A phenylalanine on one helix of the target, a YbjN domain-containing protein from Azospirillum, lies amid a site built from that helix, nearby strands and loops. A 64-residue minibinder meets this surface with its second and third helices.

Target sequence: MSVPDLKTIQSLAEVPDGALPISPGSIEMTPEGVLGIAKAPRPCKLTFMADGLPFNVAVRHESDEEGGGSICQIWADVGHVPYTAQAPERRRALLAVLRGIEGLPHVRFIVQGGQKIILFSEVRLEHHASPEDLFHQTTLVLQEARPFLRLLGEYL

Starting binder: SEELQREMDKFLSSLSPEQREAFISMFDAQIQLYSPYLSPDEIEEAARVALQIMKQIFRQSDNQ

The phenylalanine is target F135, and binder M26, Q30, A50 and M54 begin in contact with it. All structures and outcomes here come from computer prediction, not from experiment. Each mutant is built on and compared with the current lead, initially the starting binder.

Predicted binding after Y34R, in binder helix 2, is worse than that of the current lead. The tyrosine rests against target H136 and T139 and hydrogen bonds to H136, whereas the mutant cannot be placed reliably. A flexible, charged side chain probably fits this patch poorly.

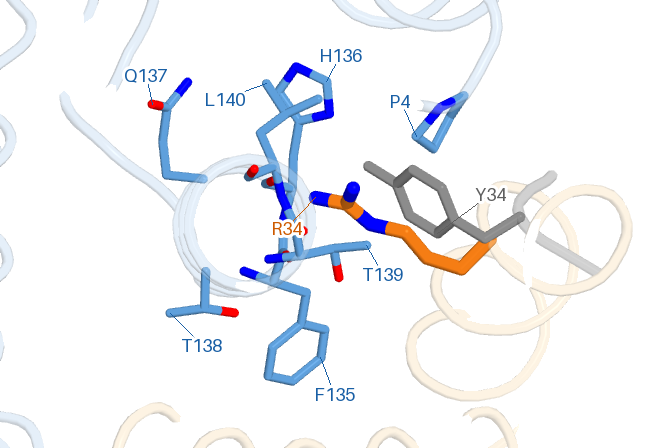
Binder Y34R near target F135, H136 and T139, with the old side chain gray, the new one orange and target residues blue. These views use one predicted model apiece and draw its polar contacts as dashes; the description keeps to bonds found in a majority of the models.

The mutant combining L38S and E45L is expected to bind the target less well. Binder L38, in a loop, touches target Q143. E45, in helix 3, forms a salt bridge with target R146 and a hydrogen bond to the backbone of target D51, despite their like charges. No dependable structure emerges, and either loss could be responsible.

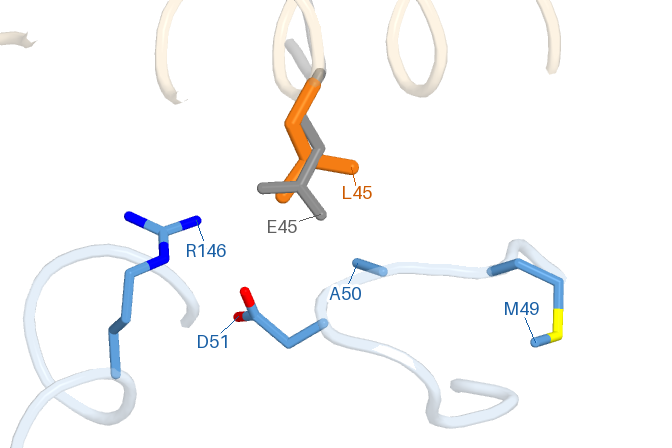
Binder E45L near target A50, D51 and R146.

Judged against the current lead, M26F with Q60M confers essentially no change in predicted binding. The binder shifts, and its residue 26 keeps target E132 while trading F135 for P131. Binder M60 reaches target C44 and L46, where glutamine had no steady partner, but the added contact brings no net gain.

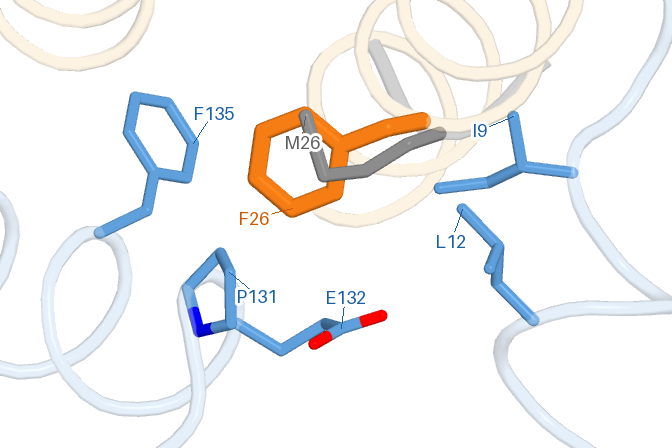
Binder M26F near target P131, E132 and F135.

The computed effect of Y34L on binding is neutral. Leucine keeps target T139 but gives up H136. As the binder resettles, its F27 and I31 replace M26, I53 and M54 against target F135, and its Y37 gains a backbone hydrogen bond with target Q143. The tyrosine's hydrogen bond thus seems dispensable when a nonpolar replacement allows repacking.

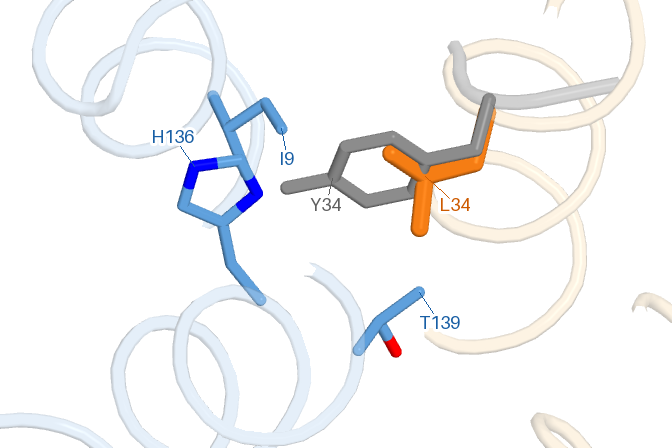
Binder Y34L near target H136 and T139.

Modeled next is L33Q, which appears to leave binding unaffected. This helix 2 leucine has no stable target contact, and glutamine only grazes target H136, suggesting a position at the rim of the interface.

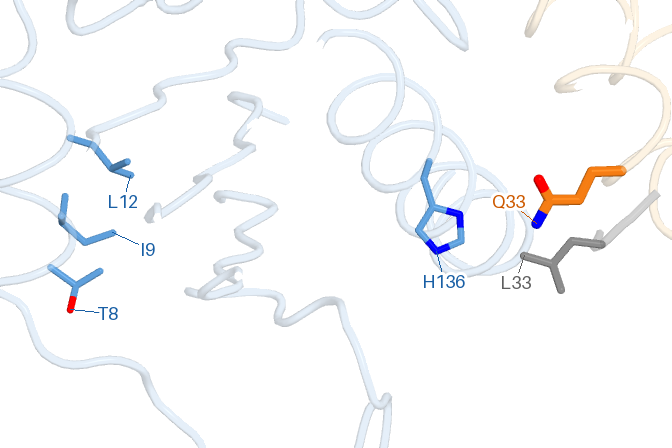
Binder L33Q near target I9, L12 and H136.

As far as predicted binding goes, Q52L with Q64L is strongly detrimental. Binder Q52 lies against target F48 and hydrogen bonds to the backbone of M49, while the binder's terminal Q64 only brushes target R42. The mutant's placement is uncertain. Leucine cannot hydrogen bond to a strand through its side chain, making Q52L the likelier cause, although it is not tested alone.

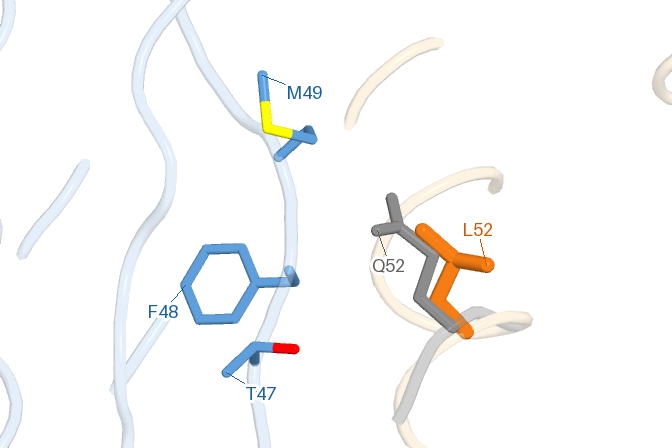
Binder Q52L near target T47, F48 and M49.

Binding after Y34R and E42R together is computed to be worse than that of the current lead. No reliable complex is found. Besides removing the tyrosine from target H136 and T139, the pair replaces binder E42's salt bridge to target R146 with a like charge, which may repel it.

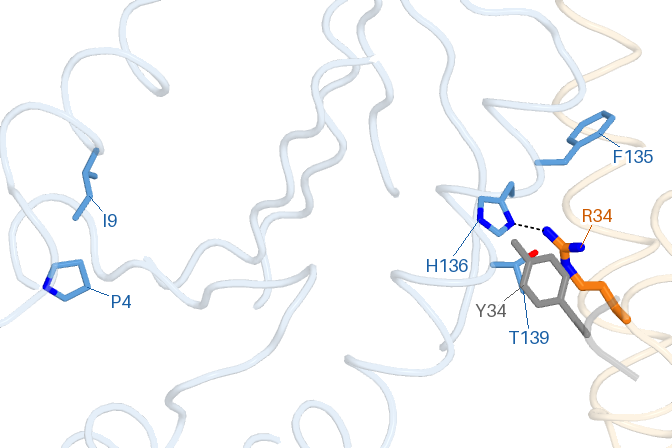
Binder Y34R near target I9, H136 and T139.

The mutant carrying V49A and A50F is predicted to bind the target far better. In helix 3, binder A49 still touches target F48, while F50 spans target P131 and F135, where alanine reached only F135. The binder shifts, bringing its A22, F23 and F27 onto target M29, L35 and F135, respectively. Its M26 and I53 leave F135, and its E42 loses the salt bridge. The new ring plausibly fills a nonpolar space while its smaller neighbor eases the shift, but their contributions cannot be separated. Both mutations enter the current lead.

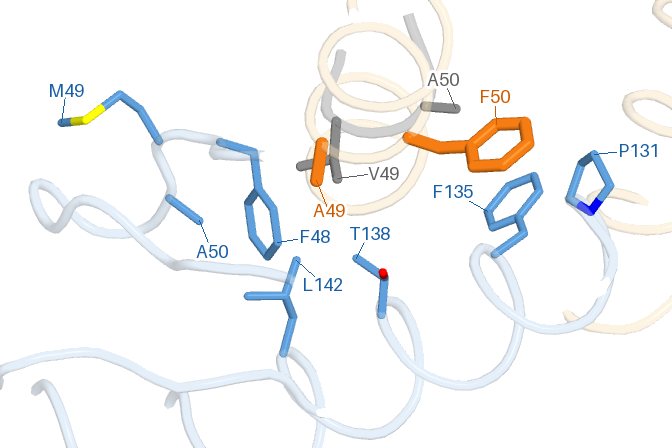
Binder V49A and A50F near target F48, P131 and F135.

Against this lead, F50I with Q56S confers greatly diminished binding in the prediction, with no trustworthy placement. Isoleucine lacks the broad ring that covers target P131 and F135. Serine is probably too short to reproduce binder Q56's packing against target L46 and its hydrogen bond to the T47 backbone.

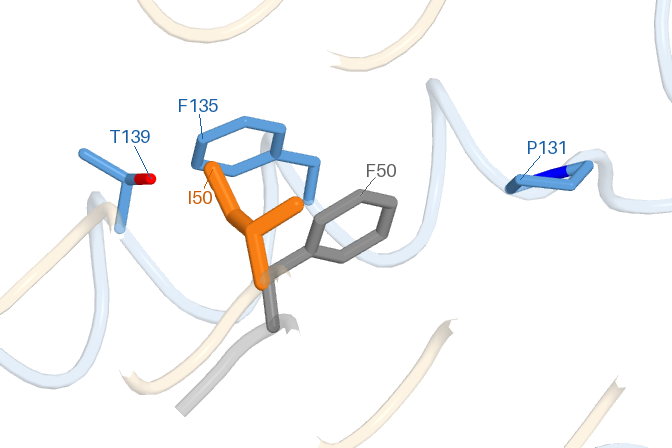
Binder F50I near target P131, F135 and T139.

The effect of E42D with A46R on modeled binding is a large reduction. Binder E42 only skims target Q143 and R146, whereas A46 sits directly against target T139. The mutant has no well-defined position, but crowding by a bulky, charged arginine is a reasonable explanation.

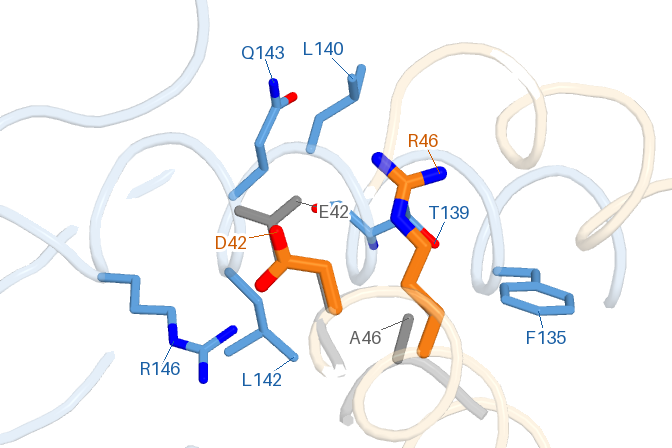
Binder A46R and E42D near target T139, Q143 and R146.

When Q19R and E45L are modeled together, they appear to impair binding severely. In the current lead, binder Q19 contacts target M29, and E45 lies against target A50 and L142 while pairing with R146. Neither mutant containing E45L gives a credible complex, which casts suspicion on that leucine without isolating it.

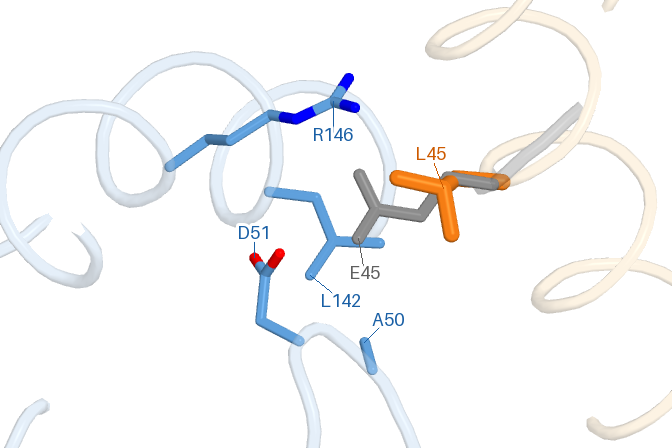
Binder E45L near target D51, L142 and R146.

For predicted binding, I57M is beneficial. In helix 3, isoleucine touches target I27 and L46, and methionine keeps both while reaching I37 and L134. Its longer, unbranched chain seems to extend farther into this hydrophobic pocket. Binder M54 and F58 also gain target I27 and L35, respectively, although binder E45 leaves target A50. M57 is carried forward.

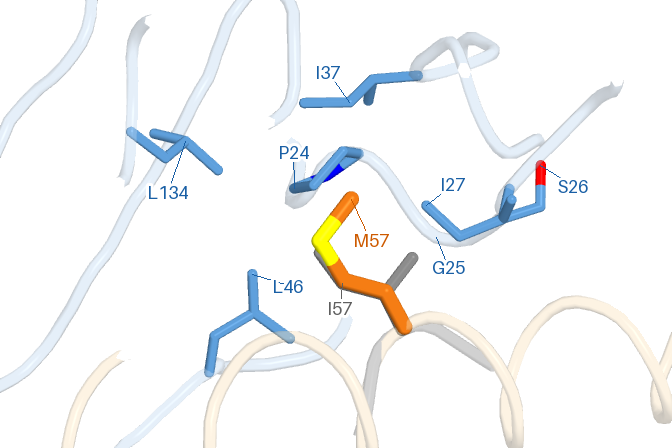
Binder I57M near target I27, I37, L46 and L134.

Expected binding after F50D and M57E is far worse than that of the current lead. Acidic groups replace the ring on target P131 and F135 and the methionine in the pocket around target L46, and the binder finds no convincing position. Burying charges among nonpolar residues likely costs hydration that nothing repays.

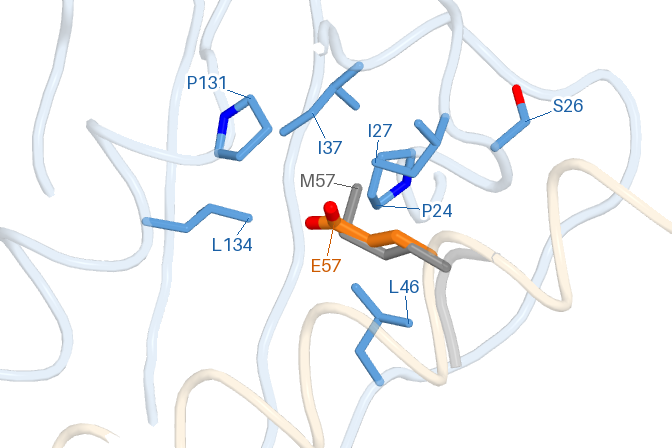
Binder M57E near target I27, I37, L46 and L134.

The mutant with A46V and S61A is computed to bind the target better. Valine keeps alanine's contact with target T139 and adds F135. Binder residue 61 loses its hydrogen bond to the backbone of target I27 and now just grazes G25, and binder E45 loses its salt bridge. Added nonpolar packing may outweigh these losses, though either mutation could supply the gain. Both join the current lead.

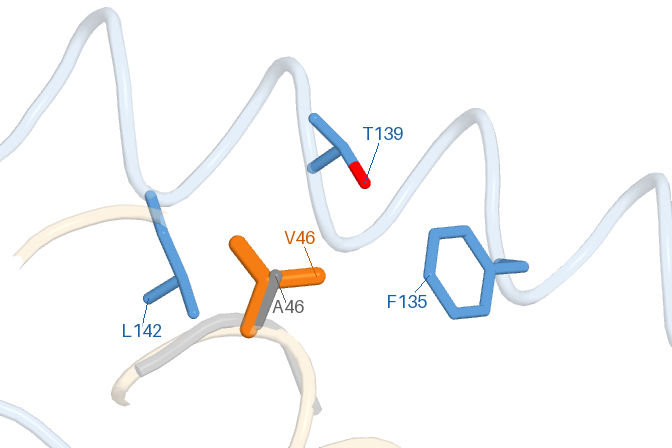
Binder A46V near target F135, T139 and L142.

Relative to that lead, E42D with Q60M confers no clear change in predicted binding. Binder D42 forms a salt bridge with target R146, which E42 simply rested against, and binder E45 regains its own. M60 lies against target P24, C44 and L46, where glutamine hardly met G25. These contacts do not explain the lack of gain. The tolerance of D42 here does point toward A46R in the earlier pairing.

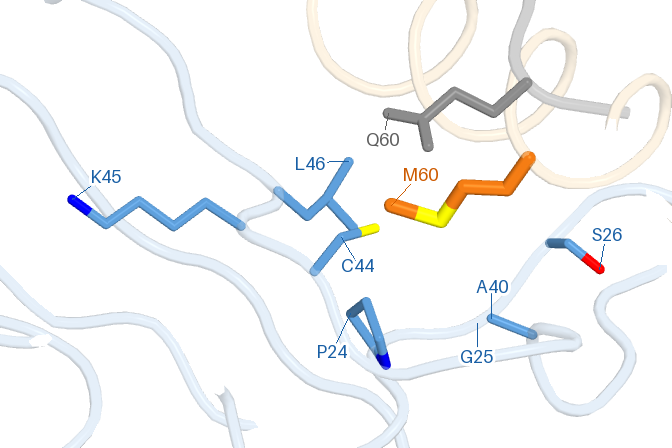
Binder Q60M near target P24, C44 and L46.

The modeled effect of S14T with Q60M on binding is neutral. Binder residue 14, in helix 1, makes no lasting target contact as serine or threonine. M60 covers target P24, G25, C44 and L46, perhaps too exposed a patch to reward packing.

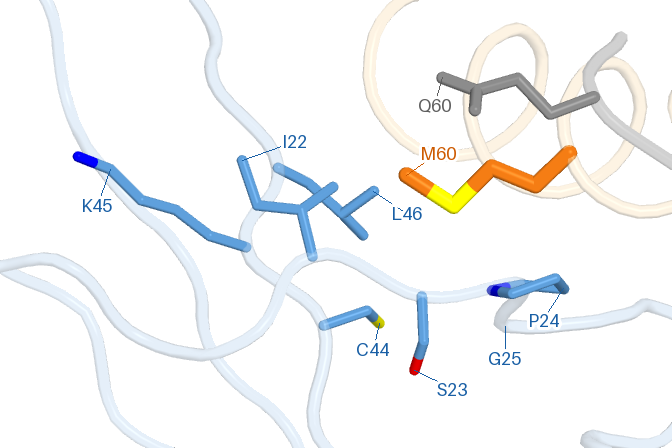
Binder Q60M near target P24, G25, C44 and L46.

Modeling Q19E with Q60M suggests that binding is unaffected. Binder residue 19 contacts target M29 as either amide or acid, probably because their shapes are similar. M60 again reaches target C44 and L46 without evident benefit.

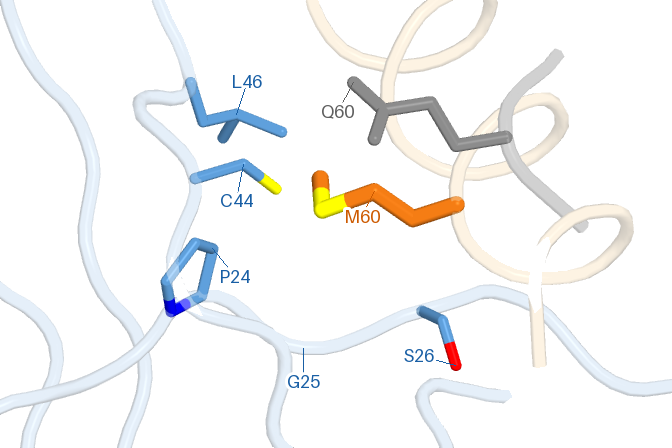
Binder Q60M near target G25, C44 and L46.

In terms of expected binding, F50H with Q52V is highly detrimental, and the complex is poorly defined. Histidine offers target P131 and F135 a smaller, more polar ring, while valine cannot keep glutamine's hydrogen bond to the backbone of target M49. Either change could account for the loss.

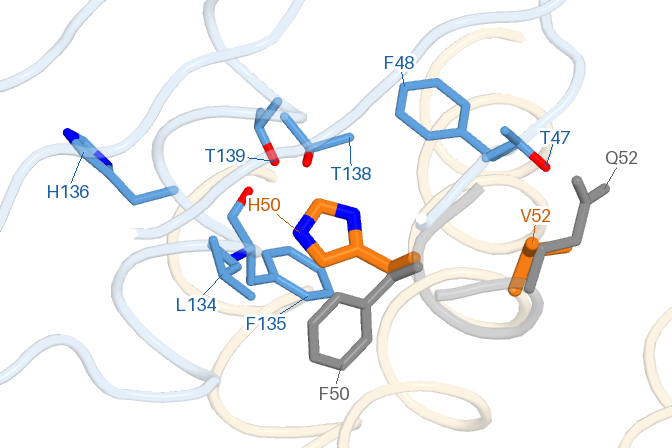
Binder F50H and Q52V near target F48 and F135.

The best design carries V49A, A50F, I57M, A46V and S61A. Its interface is modeled with confidence, and it is predicted to bind far better than the starting binder.

Final sequence: SEELQREMDKFLSSLSPEQREAFISMFDAQIQLYSPYLSPDEIEEVARAFLQIMKQMFRQADNQ

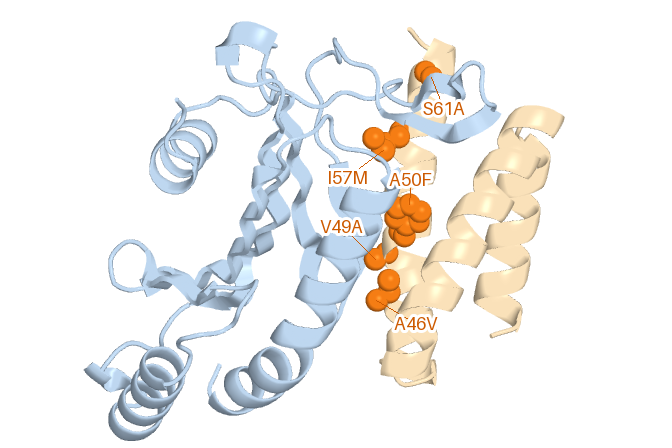
The final complex, with the target pale blue, the binder pale orange and the side chains from A46V, V49A, A50F, I57M and S61A as orange spheres.

For this target, the predictions favor nonpolar packing from binder helix 3, supported by helix 2. Around target P131, F135 and T139, they favor binder phenylalanine at 50 and valine at 46, introduced alongside alanines at 49 and 61. The clearest single gain is methionine at binder 57, in the pocket of target I27, I37, L46 and L134. Binder 34 accepts tyrosine or leucine, and extra packing from methionine at 60 shows no benefit.

On the evidence of paired mutations, the predictions also favor keeping binder E45, together with Q52 and Q56, whose amides hydrogen bond to the backbone of a target strand. They disfavor arginine at binder 34 and, again from pairs, a bulky charge at 46, smaller or polar replacements for the phenylalanine at 50, and an acid at 57.